Biochemist: The target is a pentapeptide repeat-containing protein from Methylopila sp. Yamaguchi: MLARYARGERSFQETDTEDPEVLGLDEAILAGADFSRSFLVGSFRRADLRGASFHKANVKTCDFSYADLSHADFRGAAIDATIFQGANLFGARFAGASSQGHEMADGEFPDQ

The starting binder is an antibody Fv, numbered sequentially along each chain: VH: QVQLQQSDAELVKPGASVKISCKASGYTYTNVYIHWVKQKPEQGLEWIGYIMIELGTTKYNEKFKGKATLTADKSSSTAYMQLNSLTSEDSAVYFCKMNPGDYWGQGTTLTVSS VL: DIVMTQSQKFMSTSLGNRVSVTCKASQNVIFLVAWFQQKPGQSPKTLIYSASERHSGVPDRFTGSGSGTDFTLTINNVQSEDLAEYFCQQILSYPETFGGGTKLEIK

The predicted pose of the binder on its target:
Amino acid sequence: MLARYARGERSFQETDTEDPEVLGLDEAILAGADFSRSFLVGSFRRADLRGASFHKANVKTCDFSYADLSHADFRGAAIDATIFQGANLFGARFAGASSQGHEMADGEFPDQ
Amino acid sequence: QVQLQQSDAELVKPGASVKISCKASGYTYTNVYIHWVKQKPEQGLEWIGYIMIELGTTKYNEKFKGKATLTADKSSSTAYMQLNSLTSEDSAVYFCKMNPGDYWGQGTTLTVSS
Amino acid sequence: DIVMTQSQKFMSTSLGNRVSVTCKASQNVIFLVAWFQQKPGQSPKTLIYSASERHSGVPDRFTGSGSGTDFTLTINNVQSEDLAEYFCQQILSYPETFGGGTKLEIK
Repeated sequence: MLARYARGERSFQETDTEDPEVLGLDEAILAGADFSRSFLVGSFRRADLRGASFHKANVKTCDFSYADLSHADFRGAAIDATIFQGANLFGARFAGASSQGHEMADGEFPDQ
Repeated sequence: QVQLQQSDAELVKPGASVKISCKASGYTYTNVYIHWVKQKPEQGLEWIGYIMIELGTTKYNEKFKGKATLTADKSSSTAYMQLNSLTSEDSAVYFCKMNPGDYWGQGTTLTVSS
Repeated sequence: DIVMTQSQKFMSTSLGNRVSVTCKASQNVIFLVAWFQQKPGQSPKTLIYSASERHSGVPDRFTGSGSGTDFTLTINNVQSEDLAEYFCQQILSYPETFGGGTKLEIK
């Protein structure tokens, strides 16, 4: 994943992380990466995720603590138990994201 | 009202060092990045790097590694940029900019003159 | 590094006119472009972020458009206070990079 990104690849749609190696994405440089409709389990602590897409992705239990998620797209994503402590959510979108049965409204943000 | 207040203009001699400050106030974000930008007349704008105030983590433009050192004081919400081994090429206006929110400081003019 | 090119260094217009400032990225930057205004002797002021989102307090006569590599700042109903230099900036990739600027003059 990171080697592909470093070579210029940005589309990681429908990625399914049943592999523990994806859990170690702390501090990863993934700005603009497209994880639409992916199933991700892992840690993105302090990652650069500016403008990344998690559109309709399952990111339940993912740790985005202190990540730069400015302008990220979480519309329609599953975010149950997803951690956003200290994350930069400026301009991020969560409309239609779901957490424990709650569907987020336009302009709503998850707890940090 | 978000405000970035930078330190006063500096006039220094070649070979010296200088430390420019940027105090952030009036925001409610739990964590902020302070970016530094160099502007020379007729040469445009260059991104120097950032510091994340909460954790002190930094990223540098390779061009400025060894020239610039970024630090922060979390308790005062103040970022610092030290510029070393100054030459006339370092004469510029230096801005800080806050992410989130894209707010700019007023700029600090550095003049390196023999 | 991603090069941001503003092909017109100067533009001249009259009060009330519509002008468009263009910016081209050397690589796909999606929508991660900001526009800012800098008046002579002043600090930059952010006008647009995310290609099209107006910053707080910016008049609605300023609009941003584009995605991928081609971006435009449009100023409708140009006012005397719009005399400034306008810069684009990409924020997708480090180092962040700026366009060379476009100076808007009013006849």

Where does it sit?

Structural biologist: On target loops, with the heavy chain near Tyr66, Asp68 and Asn88, and the light chain near Gly32, Arg50 and His71. Every structure and outcome here comes from computer prediction, not bench measurement.

Biochemist: Heavy Pro100, in CDR-H3, rests against target Asn88 and Phe90. Would Pro100 to Tyr disrupt binding?

Structural biologist: Yes, predicted binding weakens. The tyrosine meets target Arg50 instead, the antibody shifts, and light Ser50 loses its hydrogen bond to target His71. The ring is probably too bulky here.

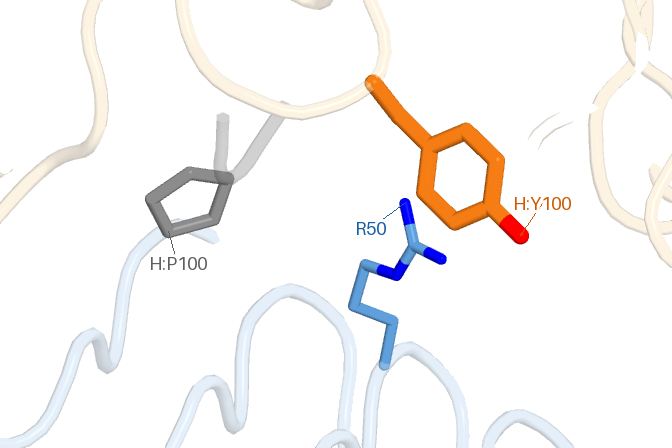
Heavy Pro100 to Tyr beside target Arg50, with the old side chain gray, the new one orange and target residues blue. The close-ups each come from a single predicted structure, whose polar contacts are dashed; the text follows the consensus of the predictions, so the two can differ.

Biochemist: Heavy Met52, in CDR-H2, contacts target Tyr66, and light Ile91, in CDR-L3, hydrogen-bonds through its backbone to target Arg50. Should Met52 to Trp plus Ile91 to Glu go into affinity maturation?

Structural biologist: No, the pair is predicted to undermine binding badly. No reliable pose emerges, and either swap could be responsible.

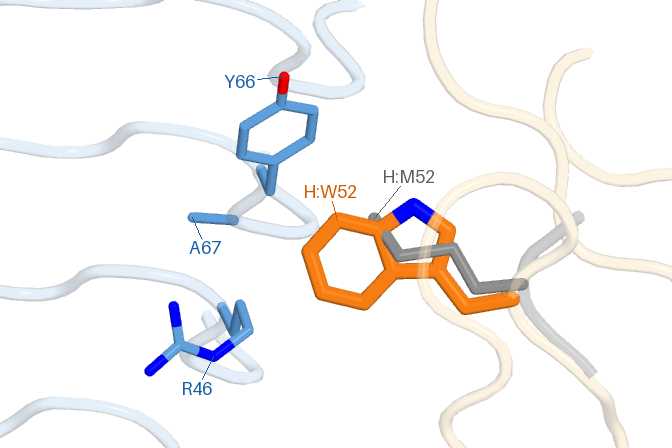
Heavy Met52 to Trp, overlaid on the earlier pose near target Arg46, Tyr66 and Ala67.

Biochemist: Heavy Tyr33, in CDR-H1, lies against target Asp68. Would Tyr33 to Lys raise or lower binding?

Structural biologist: Lower it sharply, by prediction, leaving the placement uncertain. Lysine might seem a natural partner for aspartate, but the ring's broad surface probably matters more.

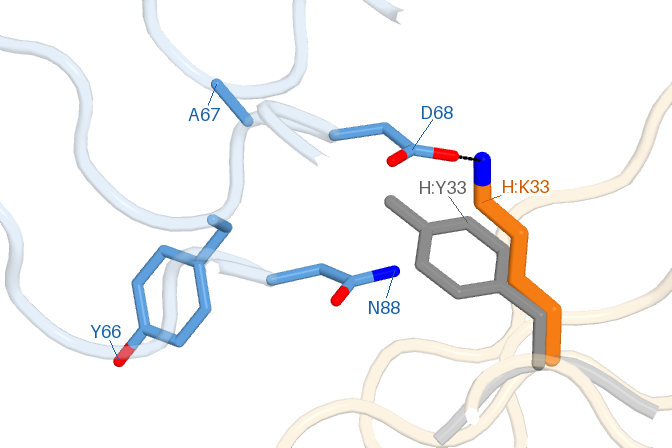
Heavy Tyr33 to Lys near target Tyr66, Ala67, Asp68 and Asn88.

Biochemist: Heavy Leu55, in CDR-H2, touches target Arg46 and Tyr66. Is Leu55 to Met harmful or helpful?

Structural biologist: Very harmful in the model, with no convincing complex. Both are hydrophobic, so leucine's branched, less flexible shape may be what fits.

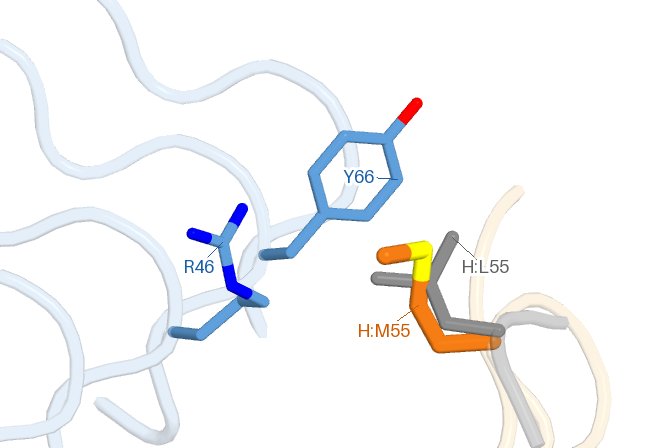
Heavy Leu55 to Met near target Arg46 and Tyr66.

Biochemist: Heavy Tyr29 grazes target Phe90, while light Leu32, in CDR-L1, covers target Gly51 and His71. Would a candidate with Tyr29 to Trp and Leu32 to Asn bind better or worse?

Structural biologist: Much worse, the prediction says, and its pose is unresolved. Losing leucine's nonpolar contact could hurt, but the swaps can't be separated.

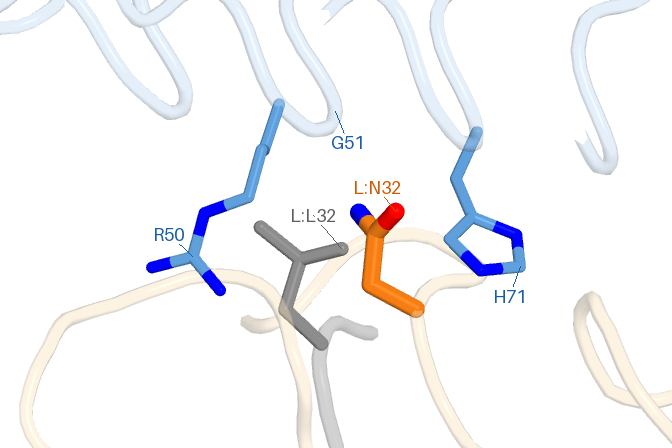
Light Leu32 to Asn near target Arg50, Gly51 and His71.

Biochemist: In CDR-L3, light Leu92 touches target Ala31 and makes a backbone hydrogen bond to target Arg50, which light Tyr94 also leans on. Should Leu92 to Phe with Tyr94 to Leu be avoided?

Structural biologist: Yes, computed binding drops steeply, with no dependable pose. Either swap might disturb the loop's fit around the arginine.

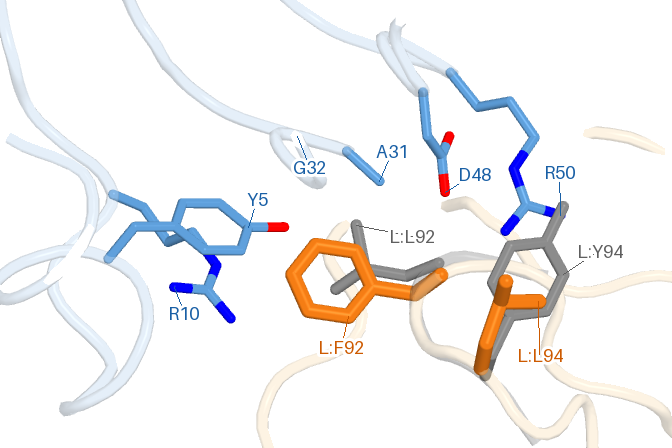
Light Leu92 to Phe and Tyr94 to Leu near target Ala31, Gly32, Asp48 and Arg50.

Biochemist: Heavy Val32, in CDR-H1, has no lasting contact with the target. Would Val32 to Ile disrupt binding?

Structural biologist: No, it enhances predicted binding, and this candidate becomes the current lead. Isoleucine makes no steady contact either, but heavy Glu54 now reaches target Tyr66. The effect is presumably indirect, perhaps through loop packing.

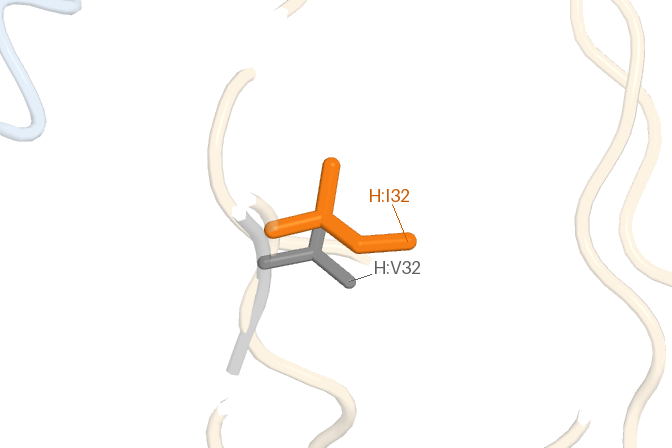
Heavy Val32 to Ile, with no target residue close enough to show.

Biochemist: Heavy Asp102, in CDR-H3, only brushes target Phe90. Does Asp102 to Glu belong in affinity maturation?

Structural biologist: It's optional; modelled binding is about the same, so the current lead keeps aspartate. Glutamate finds no steady partner, suggesting a peripheral position.

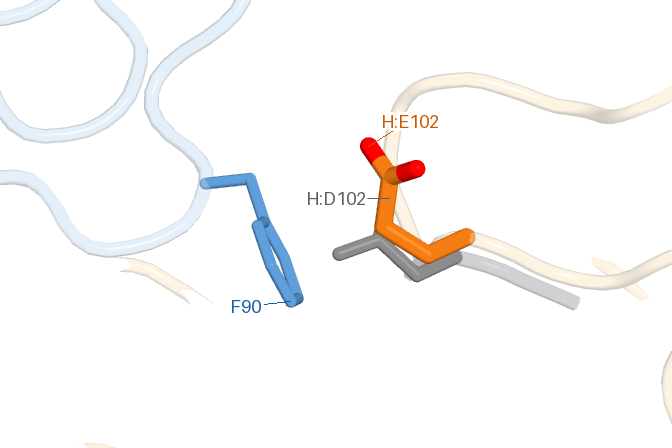
Heavy Asp102 to Glu near target Phe90.

Biochemist: In the current lead, light Tyr94 both lies against target Arg50 and hydrogen-bonds to it. Would Tyr94 to Thr raise or lower binding?

Structural biologist: Lower it greatly, according to the model. Threonine loses hold of the target, and light Leu32 trades target His71 for Arg50. A short, neutral side chain seems unable to engage the arginine.

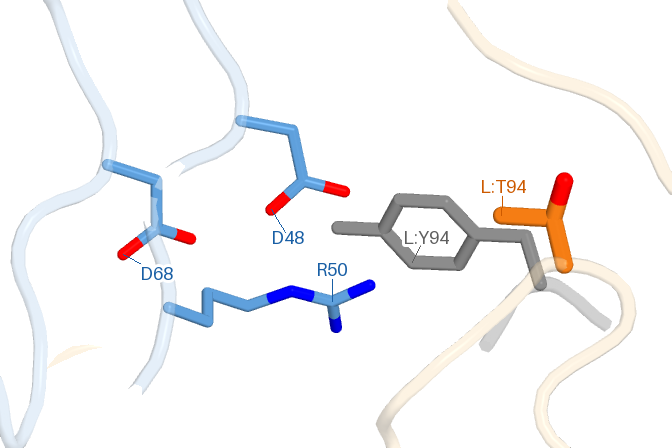
Light Tyr94 to Thr near target Asp48, Arg50 and Asp68.

Biochemist: What about heavy Pro100 to Thr with light Ile91 to Asp? The proline sits on target Asn88 and Phe90, and the isoleucine's backbone bonds to target Arg50. Harmful or helpful?

Structural biologist: Severely harmful, as computed, with no trustworthy pose. Both candidates with an acid at light 91 fare badly, but each carries another swap, so that is only a suspicion.

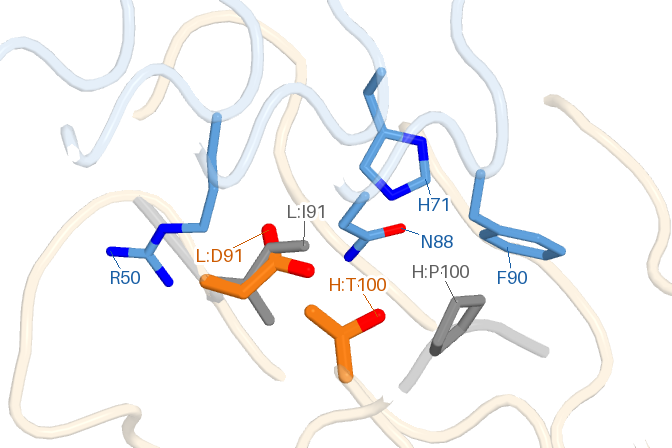
Heavy Pro100 to Thr and light Ile91 to Asp, overlaid on the earlier pose near target Arg50, His71, Asn88 and Phe90.

Biochemist: Take heavy Pro100 to Asn alone, at that same contact with target Asn88 and Phe90. Better or worse than the current lead?

Structural biologist: Neither; predicted binding is similar, and proline stays. Asparagine only skims those residues, and heavy Asn99 loses its hydrogen bond to target Asn88. Being compact may be enough here.

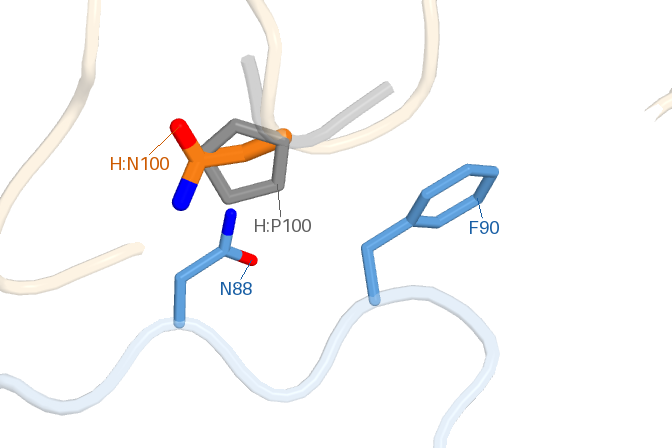
Heavy Pro100 to Asn near target Asn88 and Phe90.

Biochemist: Light Ser50, in CDR-L2, hydrogen-bonds to target His71, and light Tyr94 to target Arg50. Should Ser50 to Gly with Tyr94 to Asp be avoided?

Structural biologist: No, the pair boosts predicted binding, and both enter the current lead. Glycine hardly reaches His71, and heavy Tyr33 comes away from target Asp68, but light Asp94 forms a salt bridge with Arg50. That may outweigh repulsion from nearby target Asp48, though this candidate can't apportion credit between the swaps.

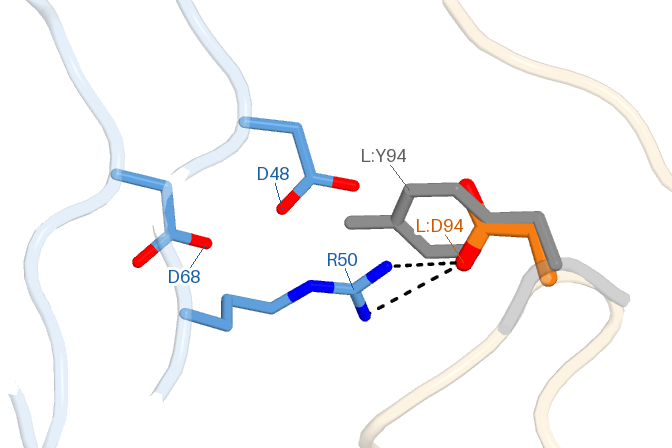
Light Tyr94 to Asp near target Asp48, Arg50 and Asp68.

Biochemist: Would light Leu92 to Asp disrupt binding? The leucine contacts target Ala31, with its backbone bonded to target Arg50.

Structural biologist: Yes, modelled binding falls heavily. Aspartate just grazes Ala31, Gly32 and Arg50, and the backbone bond goes, although heavy Tyr33 gains one to target Tyr66's backbone. Leucine's nonpolar fit probably helps seat the loop.

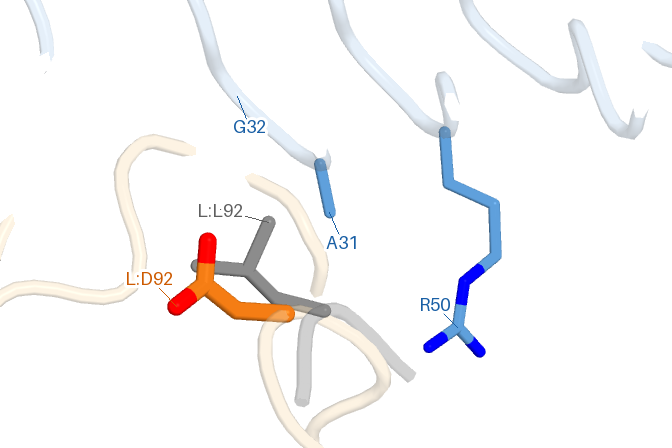
Light Leu92 to Asp near target Ala31, Gly32 and Arg50.

Biochemist: Light Ile30, in CDR-L1, sits against target Gly32. Should Ile30 to Tyr go into affinity maturation?

Structural biologist: No, it is expected to undermine binding considerably. Tyrosine still meets Gly32, so the contacts don't explain the drop.

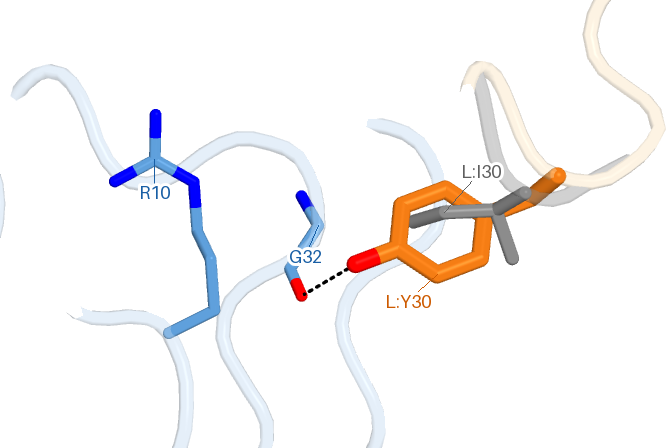
Light Ile30 to Tyr near target Arg10 and Gly32.

Biochemist: Light Asp94 pairs with target Arg50 but lies close to target Asp48. Would Asp94 to Asn raise or lower binding?

Structural biologist: Lower it substantially, in the prediction. Asparagine holds no steady contact, though heavy Tyr33 returns to target Asp68. With size nearly unchanged, this suggests the salt bridge is worth more than the repulsion costs.

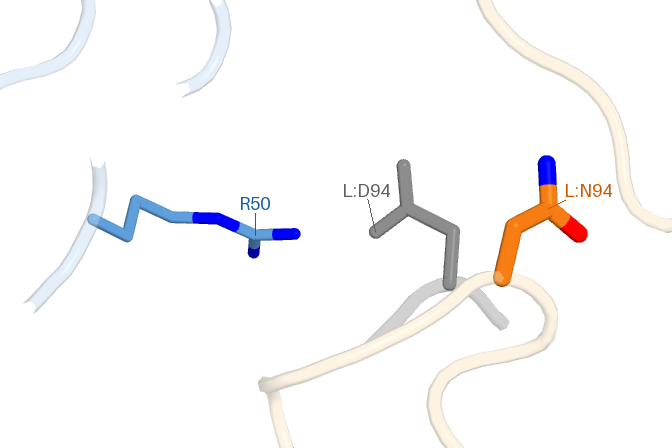
Light Asp94 to Asn near target Arg50.

Biochemist: Heavy Pro100 still rests on target Asn88 and Phe90. Is Pro100 to Met harmful or helpful?

Structural biologist: Harmful, the model indicates. Methionine keeps Asn88 but loses Phe90, and heavy Asn99 no longer bonds to Asn88. Asparagine gives up that bond without penalty, so size is the likelier problem, as with tyrosine.

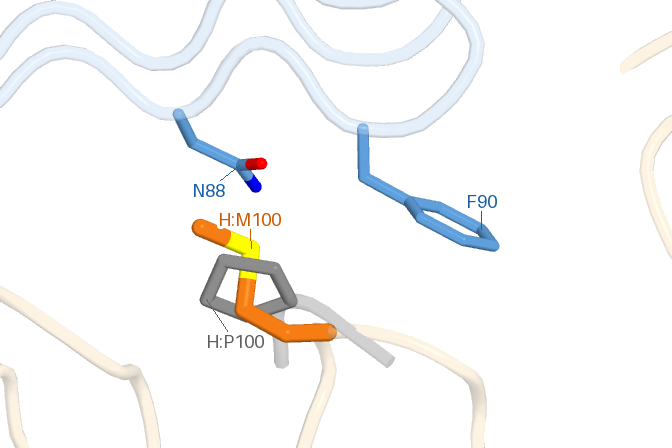
Heavy Pro100 to Met near target Asn88 and Phe90.

Biochemist: Heavy Tyr33 now only skirts target Tyr66, Ala67, Asp68 and Asn88. Would Tyr33 to Trp bind better or worse than the current lead?

Structural biologist: Better, by prediction, and it is kept. Tryptophan settles against target Tyr66, Ala67, Ala87 and Asn88. Its larger ring probably covers a surface that tyrosine only edges and lysine suits poorly.

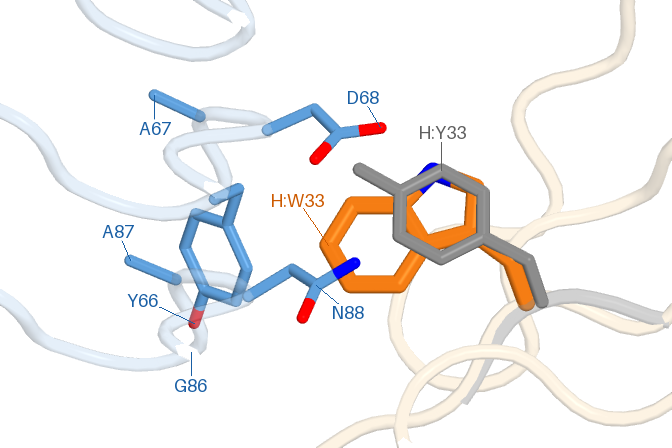
Heavy Tyr33 to Trp near target Tyr66, Ala67, Asp68, Gly86, Ala87 and Asn88.

Biochemist: Which design comes out best overall?

Structural biologist: That one, carrying heavy Val32 to Ile and Tyr33 to Trp, and light Ser50 to Gly and Tyr94 to Asp. It is predicted to bind far better than the start, with a confidently modelled interface: VH: QVQLQQSDAELVKPGASVKISCKASGYTYTNIWIHWVKQKPEQGLEWIGYIMIELGTTKYNEKFKGKATLTADKSSSTAYMQLNSLTSEDSAVYFCKMNPGDYWGQGTTLTVSS VL: DIVMTQSQKFMSTSLGNRVSVTCKASQNVIFLVAWFQQKPGQSPKTLIYGASERHSGVPDRFTGSGSGTDFTLTINNVQSEDLAEYFCQQILSDPETFGGGTKLEIK

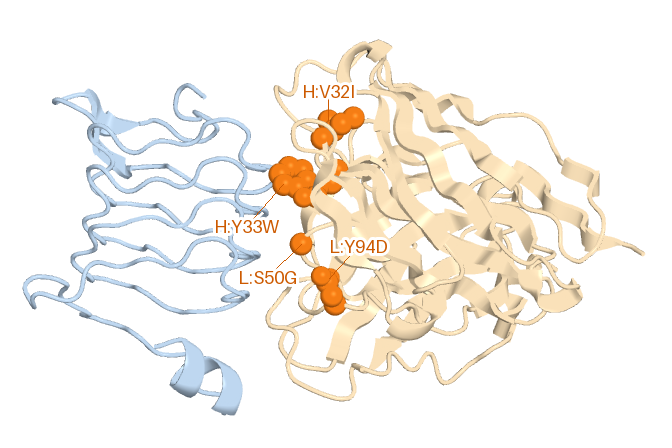
The final complex, with the target pale blue, the binder pale orange and side chains that differ from the start as orange spheres.

Biochemist: So what does this target want?

Structural biologist: The predictions favor surrounding target Arg50 with salt bridges from light Asp94 and Glu96 and backbone hydrogen bonds from light Ile91 and Leu92. They also favor a large aromatic at heavy 33, isoleucine behind the interface at heavy 32, and a compact residue at heavy 100.

Branched hydrophobic residues are preferred at heavy 55, light 30 and light 92. The best model also keeps heavy Met52 on target Tyr66, light Leu32 and Tyr49 on target His71, and hydrogen bonds from heavy Asn31 and Asn99 to target Gly86 and Asn88.

The predictions argue against lysine at heavy 33, methionine at heavy 55, bulk at heavy 100, tyrosine at light 30 and short neutral residues at light 94. Negative charge near the arginine needs precise placement: it is favored at light 94, disfavored at 92 and suspect at 91.